The target is a rhodanese-related sulfurtransferase from Nitrosomonas: MKKYLYALLCLFLPAVSAIATENTAPAEVMGAVTVDTAVAKRLYDQGNIFIDVRNLEYFNYEHIRGAKHLDVNSELFTAGDLNILAEKDQGVVFYCNGIHCLGSSKASKKAAEWGWFKIYYYREGFPKWKEAGYPTASFEYPESVAH

The starting design is a 91-residue minibinder: MKIDFFKVRNLGDLIKGLDEMIEEVKKIIEKLPLPEADELLKSLKELREEAEKAKNAGASLKEKWKILSKFINLVYKFKRLERKAKKELEQ

At one end of the site, target Phe139 and Glu140 meet a binder loop and part of the binder's third helix. That helix runs past target Leu56 and Asn60 to a largely hydrophobic patch formed by target Leu70, Leu76, Ile84 and Leu85, with His69 and Asp81 alongside. All structures and outcomes here are computed predictions, not experimental measurements. Each variant is compared with the incumbent, the best design so far.

Is the L61S variant worse at binding the target than the starting design?

Prediction: Yes, far worse. Binder Leu61, in the third helix, rests against target Glu140. With a small, polar serine there, no reliable bound arrangement emerges, so the cause is uncertain.

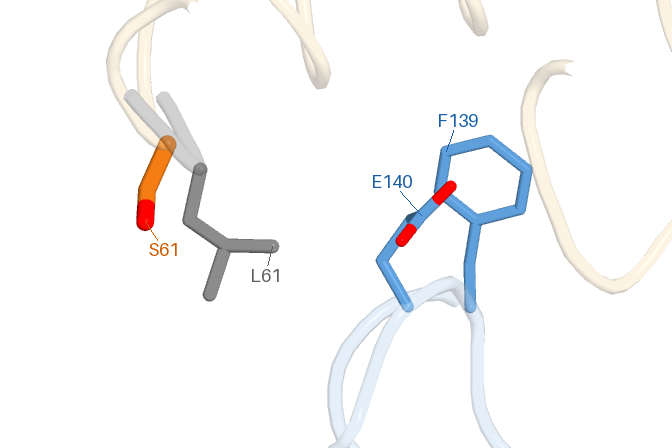
L61S overlaid on the earlier pose, with the old side chain gray, the new one orange and target Phe139 and Glu140 blue. Only one of the repeated predictions is pictured each time, with dashes for its possible hydrogen bonds; the text goes by what most predictions agree on, which may be fewer bonds.

Does N10Q/L61A compromise binding relative to the incumbent?

Prediction: Yes, severely. Binder Asn10, in the loop, and Leu61 both lean on target Glu140. Lengthening one and trimming the other leaves no convincing complex, and either swap could be responsible.

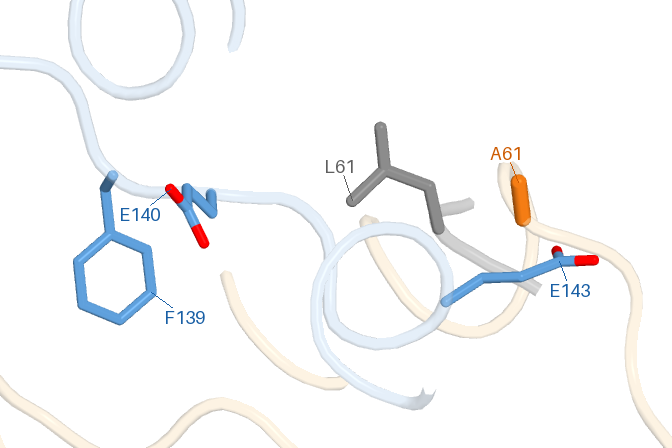
L61A beside target Phe139, Glu140 and Glu143.

Is R9G/R80I/R83Q a better binder, a worse binder, or equivalent?

Prediction: A much worse binder. In the incumbent's loop, Arg9 touches target Ala137 and hydrogen-bonds, backbone to backbone, with target Glu140. On the third helix, Arg80 forms a salt bridge with target Asp81, while Arg83 only grazes the target. The variant cannot be placed with confidence, perhaps because glycine loosens the loop or isoleucine cannot keep the charge pair.

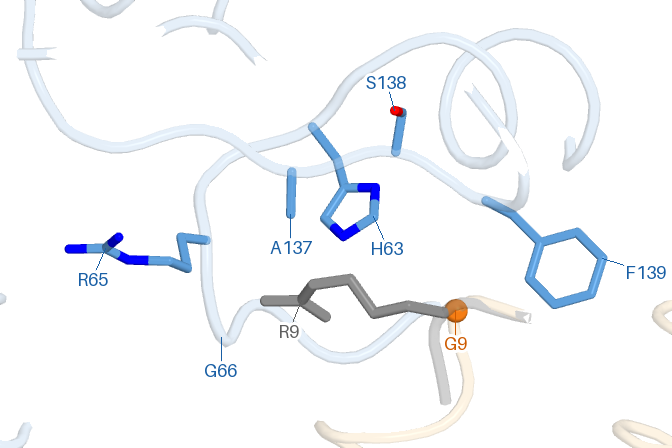
R9G overlaid on the earlier pose, near target Ala137, Ser138 and Phe139.

Does F6Q/L11Y/K79L disrupt the binder's association with the target?

Prediction: Yes, association is badly disrupted. Binder Phe6 lies against target Lys68 and Leu85, binder Leu11 bonds through its backbone to target Glu140, and binder Lys79 covers target Ile84. No dependable complex survives the swaps. Losing the loop's aromatic ring is one possible reason.

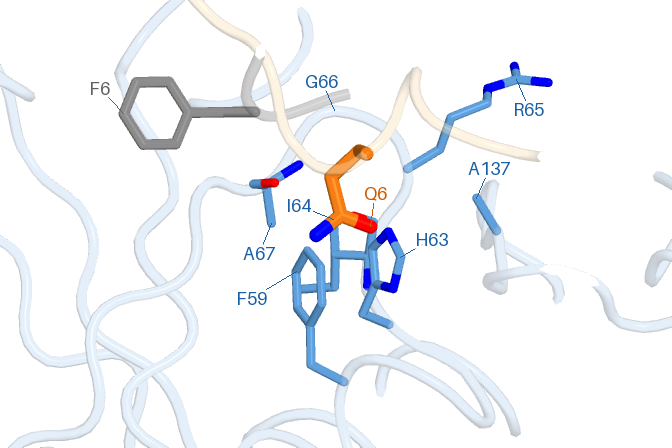
F6Q overlaid on the earlier pose, near target Arg65, Gly66 and Ala67.

What's the effect of N10D on binding to the target?

Prediction: Strongly negative. Aspartate keeps the shape of binder Asn10 but brings a negative charge next to target Glu140, and the binder's placement becomes uncertain. Repulsion may contribute in this particular design.

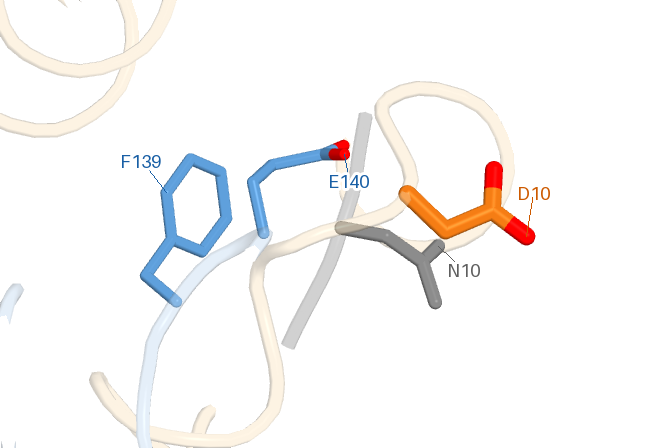
N10D overlaid on the earlier pose, beside target Phe139 and Glu140.

Might F6I/R83M make this a weaker binder?

Prediction: Yes, far weaker. Isoleucine replaces the binder ring that meets target Lys68 and Leu85, methionine removes a peripheral charge, and no credible complex results. Both variants lacking Phe6 fare badly, which hints that the ring matters, though neither tests it alone.

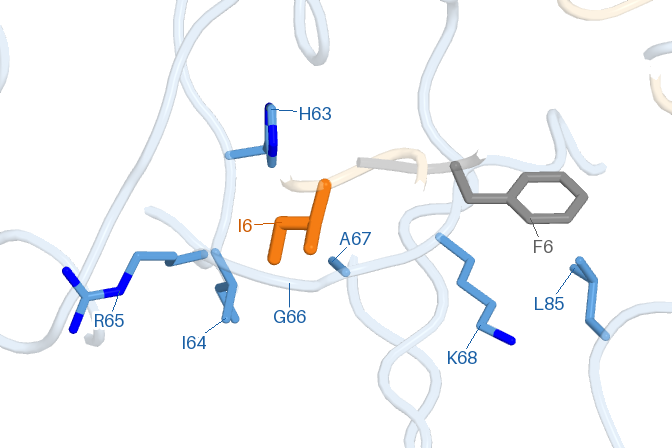
F6I overlaid on the earlier pose, near target Gly66, Lys68 and Leu85.

Is the L14M/L61P/I72E variant worse at binding than the incumbent?

Prediction: No, it is better, and all three swaps carry forward. On the third helix, Ile72 lies against target Leu56; Glu72 instead hydrogen-bonds to target His69 and also meets target Leu76. A carboxylate suits a histidine partner and may explain the gain, but the swaps are not separated.

Meanwhile, binder Met14 in the first helix gives up a faint contact with target Phe139, binder Pro61 leaves target Glu140, and binder Phe6 leaves target Lys68. Lost packing alone therefore seems unlikely to explain L61S.

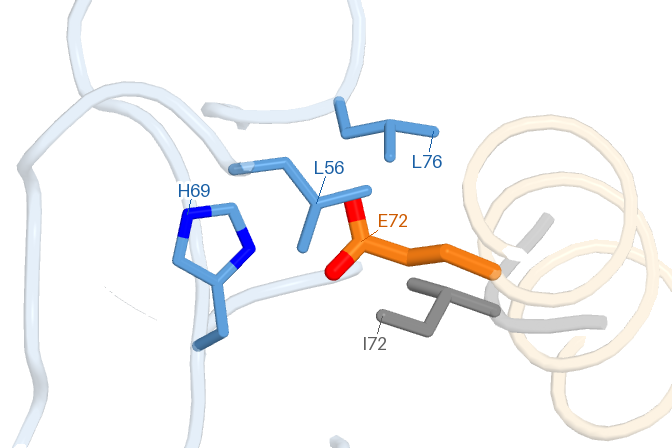
I72E among target Leu56, His69 and Leu76.

Does K64E/Y76F compromise binding relative to the new incumbent?

Prediction: Yes, severely. Reversing the charge of binder Lys64 puts an acid where the third helix has a salt bridge to target Glu140. Phenylalanine lacks the hydroxyl that lets binder Tyr76 bond to the backbone of target His69. Either loss could explain why the variant finds no clear placement.

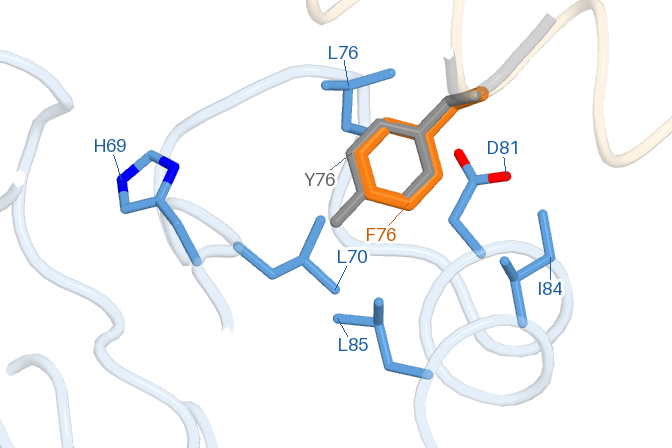
Y76F among target His69, Leu70, Leu76, Asp81, Ile84 and Leu85.

How does W65Y/L68D/E72I rate: better, worse, or equivalent?

Prediction: Far worse. Binder Trp65 spreads over target Glu57, Asn60 and Phe139, and binder Leu68 also touches that phenylalanine. These third-helix swaps shrink the ring, put a charge by a nonpolar surface and remove the hydrogen-bond partner of target His69. Any might contribute, and there is no trustworthy complex to inspect.

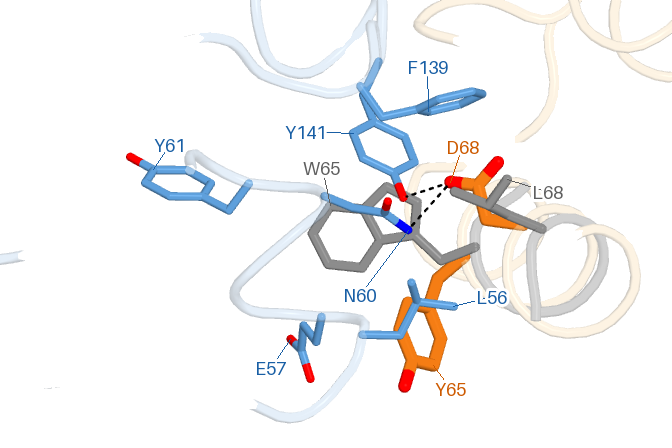
W65Y and L68D near target Leu56, Glu57, Asn60 and Phe139.

Does Y76L disrupt association with the target?

Prediction: Yes, association is weakened. Leucine at binder position 76 still reaches target Leu76, Asp81 and Ile84, but loses Leu70, Leu85 and the bond to the His69 backbone. Binder Glu72 also slips off target Leu76, and new packing by binder Phe6 and Leu11 does not compensate. The patch appears to prefer tyrosine's reach and polar tip.

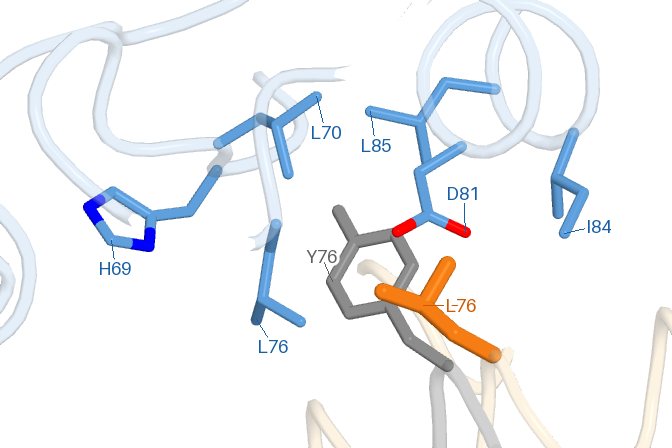
Y76L among target His69, Leu70, Leu76, Asp81, Ile84 and Leu85.

What's the effect of L68H on binding?

Prediction: Strongly positive, and this becomes the incumbent. Binder His68 keeps leucine's contact with target Phe139, adds target Leu56 and hydrogen-bonds to target Asn60. A flat ring with polar nitrogens seems well matched to this mixed surface. Nearby, binder Val8 now meets target Phe139, binder Trp65 bonds to that residue's backbone, and binder Asn10 settles against target Glu140.

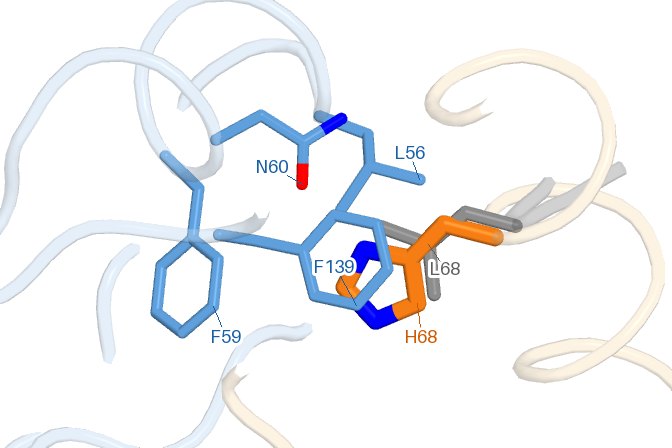
L68H among target Leu56, Phe59, Asn60 and Phe139.

Could N10L make this a weaker binder?

Prediction: Yes, much weaker. Binder Leu10 still touches target Glu140, and binder Arg9 gains contact with target Ala137. However, binder Val8 and Glu72 lose target Phe139 and Leu76, respectively. These modest shifts do not explain so large a drop; perhaps the loop needs a small polar residue to hold its shape.

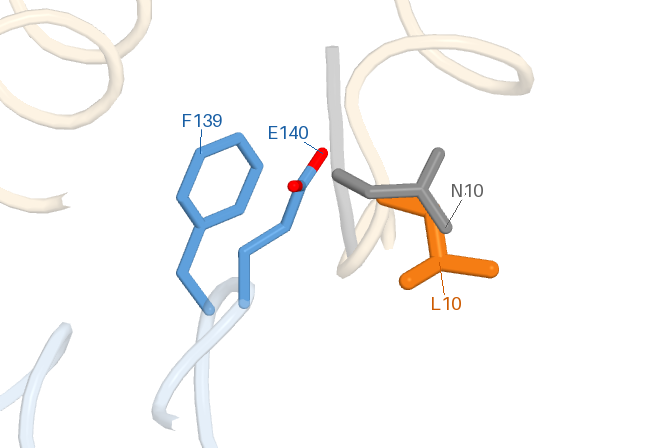
N10L beside target Phe139 and Glu140.

Is the K62A variant worse at binding than the incumbent?

Prediction: Yes, it is worse. Alanine removes the salt bridge from binder Lys62, on the third helix, to target Glu57. Binder Glu72 also loses target Leu76, and binder Arg83 trades target Gly80 and Ile84 for target Asn83, so the bridge need not be the cause.

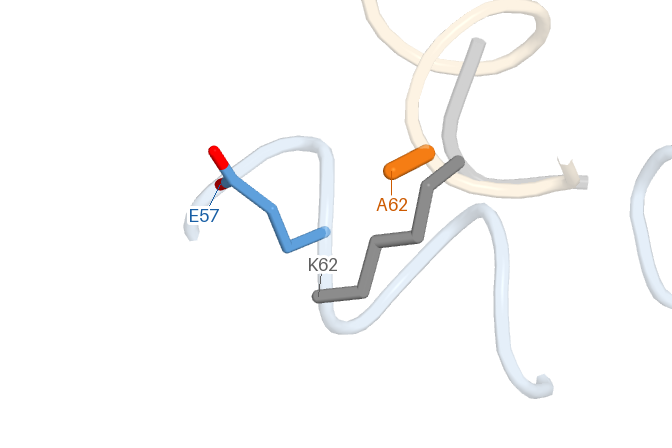
K62A beside target Glu57.

Does N10D compromise binding relative to the current incumbent?

Prediction: No, it roughly matches it and is not kept. Binder Asp10 stays against target Glu140 despite their like charges, while binder Phe6 loses target Ile84. The same swap is very costly in the starting design, so the improved interface may be absorbing the penalty.

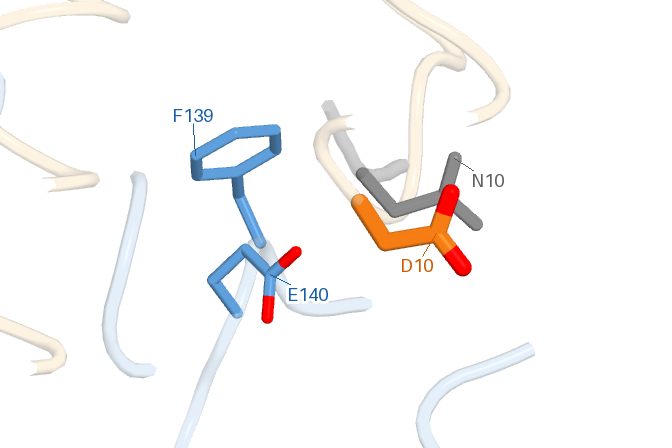
N10D beside target Phe139 and Glu140.

Is K62R/R83L better, worse, or equivalent?

Prediction: About equivalent, and the incumbent stays. Binder Arg62 does not keep the bridge to target Glu57. Binder Leu83 loses arginine's bond to the backbone of target Gly80 and only brushes target Ile84, which binder Tyr76 also leaves. Neither polar link looks essential, and the cost of K62A may instead reflect lost positive charge or side-chain length.

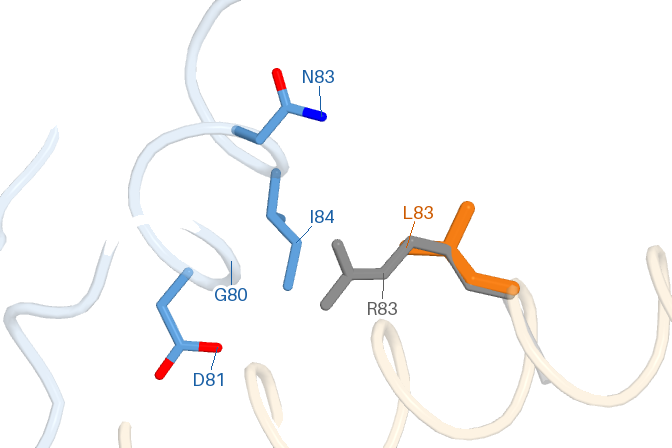
R83L near target Gly80, Asp81, Asn83 and Ile84.

Does K7L/N73K disrupt association with the target?

Prediction: No, association is promoted, and both swaps are kept. In the binder's loop, Leu7 touches target Gly66 just as lysine does. On the third helix, Lys73, like asparagine, merely skims target Leu76. Binder His68 gains contact with target Phe59, but the swapped residues' own contacts do not explain the improvement.

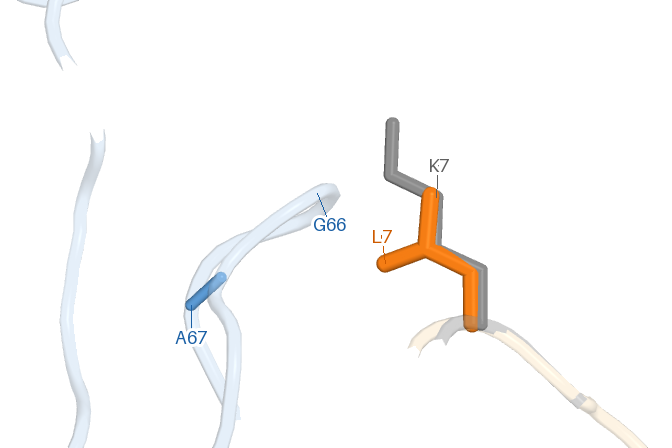
K7L beside target Gly66 and Ala67.

What's the effect of H68L/E72N/Y76F on binding?

Prediction: Strongly negative. Binder Leu68 retains only target Phe139, and binder Asn72 loses target His69 and Leu76. Binder Phe76 preserves tyrosine's packing but not its bond to the target backbone, and binder Arg83 releases target Gly80. Each swap removes a hydrogen bond, which suggests these bonds matter collectively, although packing is lost too.

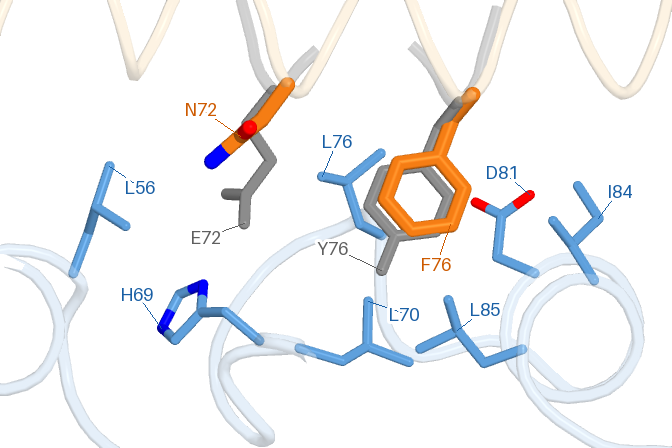
Y76F and E72N near target Leu56, His69, Leu76 and Ile84.

The best design overall carries K7L/L14M/L61P/L68H/I72E/N73K and is predicted to bind far better than the start, with a confidently modelled interface: MKIDFFLVRNLGDMIKGLDEMIEEVKKIIEKLPLPEADELLKSLKELREEAEKAKNAGASPKEKWKIHSKFEKLVYKFKRLERKAKKELEQ

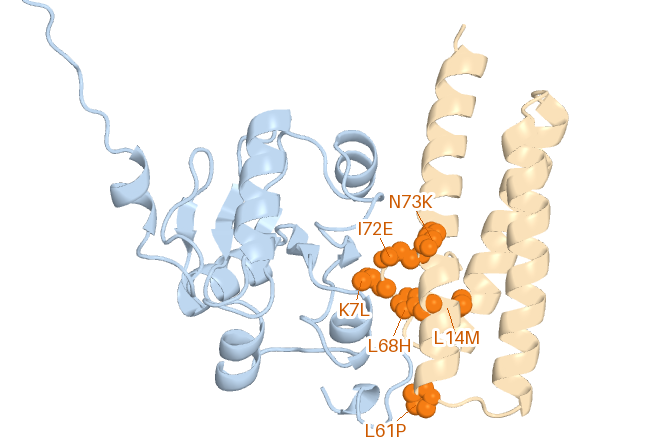
The final complex, with the target pale blue, the binder pale orange and side chains that differ from the start as orange spheres.

The predictions favor a third helix whose side chains both pack and hydrogen-bond. Binder His68 has the clearest support, lying against target Leu56, Phe59 and Phe139 while bonding to Asn60. Binder Tyr76 supplies a ring for the hydrophobic patch and a hydroxyl for the backbone of target His69. Combined swaps suggest, less directly, keeping binder Glu72 for target His69, the broad ring of binder Trp65 for target Phe139, and binder Lys64 and Arg80 opposite target Glu140 and Asp81.

In and around the binder's loop, the predictions favor backbone bonds to target Glu140, asparagine at position 10 and probably an aromatic ring at 6. The binder swaps to avoid are leucine at 10 or 76, serine at 61 and alanine at 62, along with stripping the third helix of its central hydrogen bonds. Aspartate at 10 is a risk, tolerated only in a design already predicted to bind better.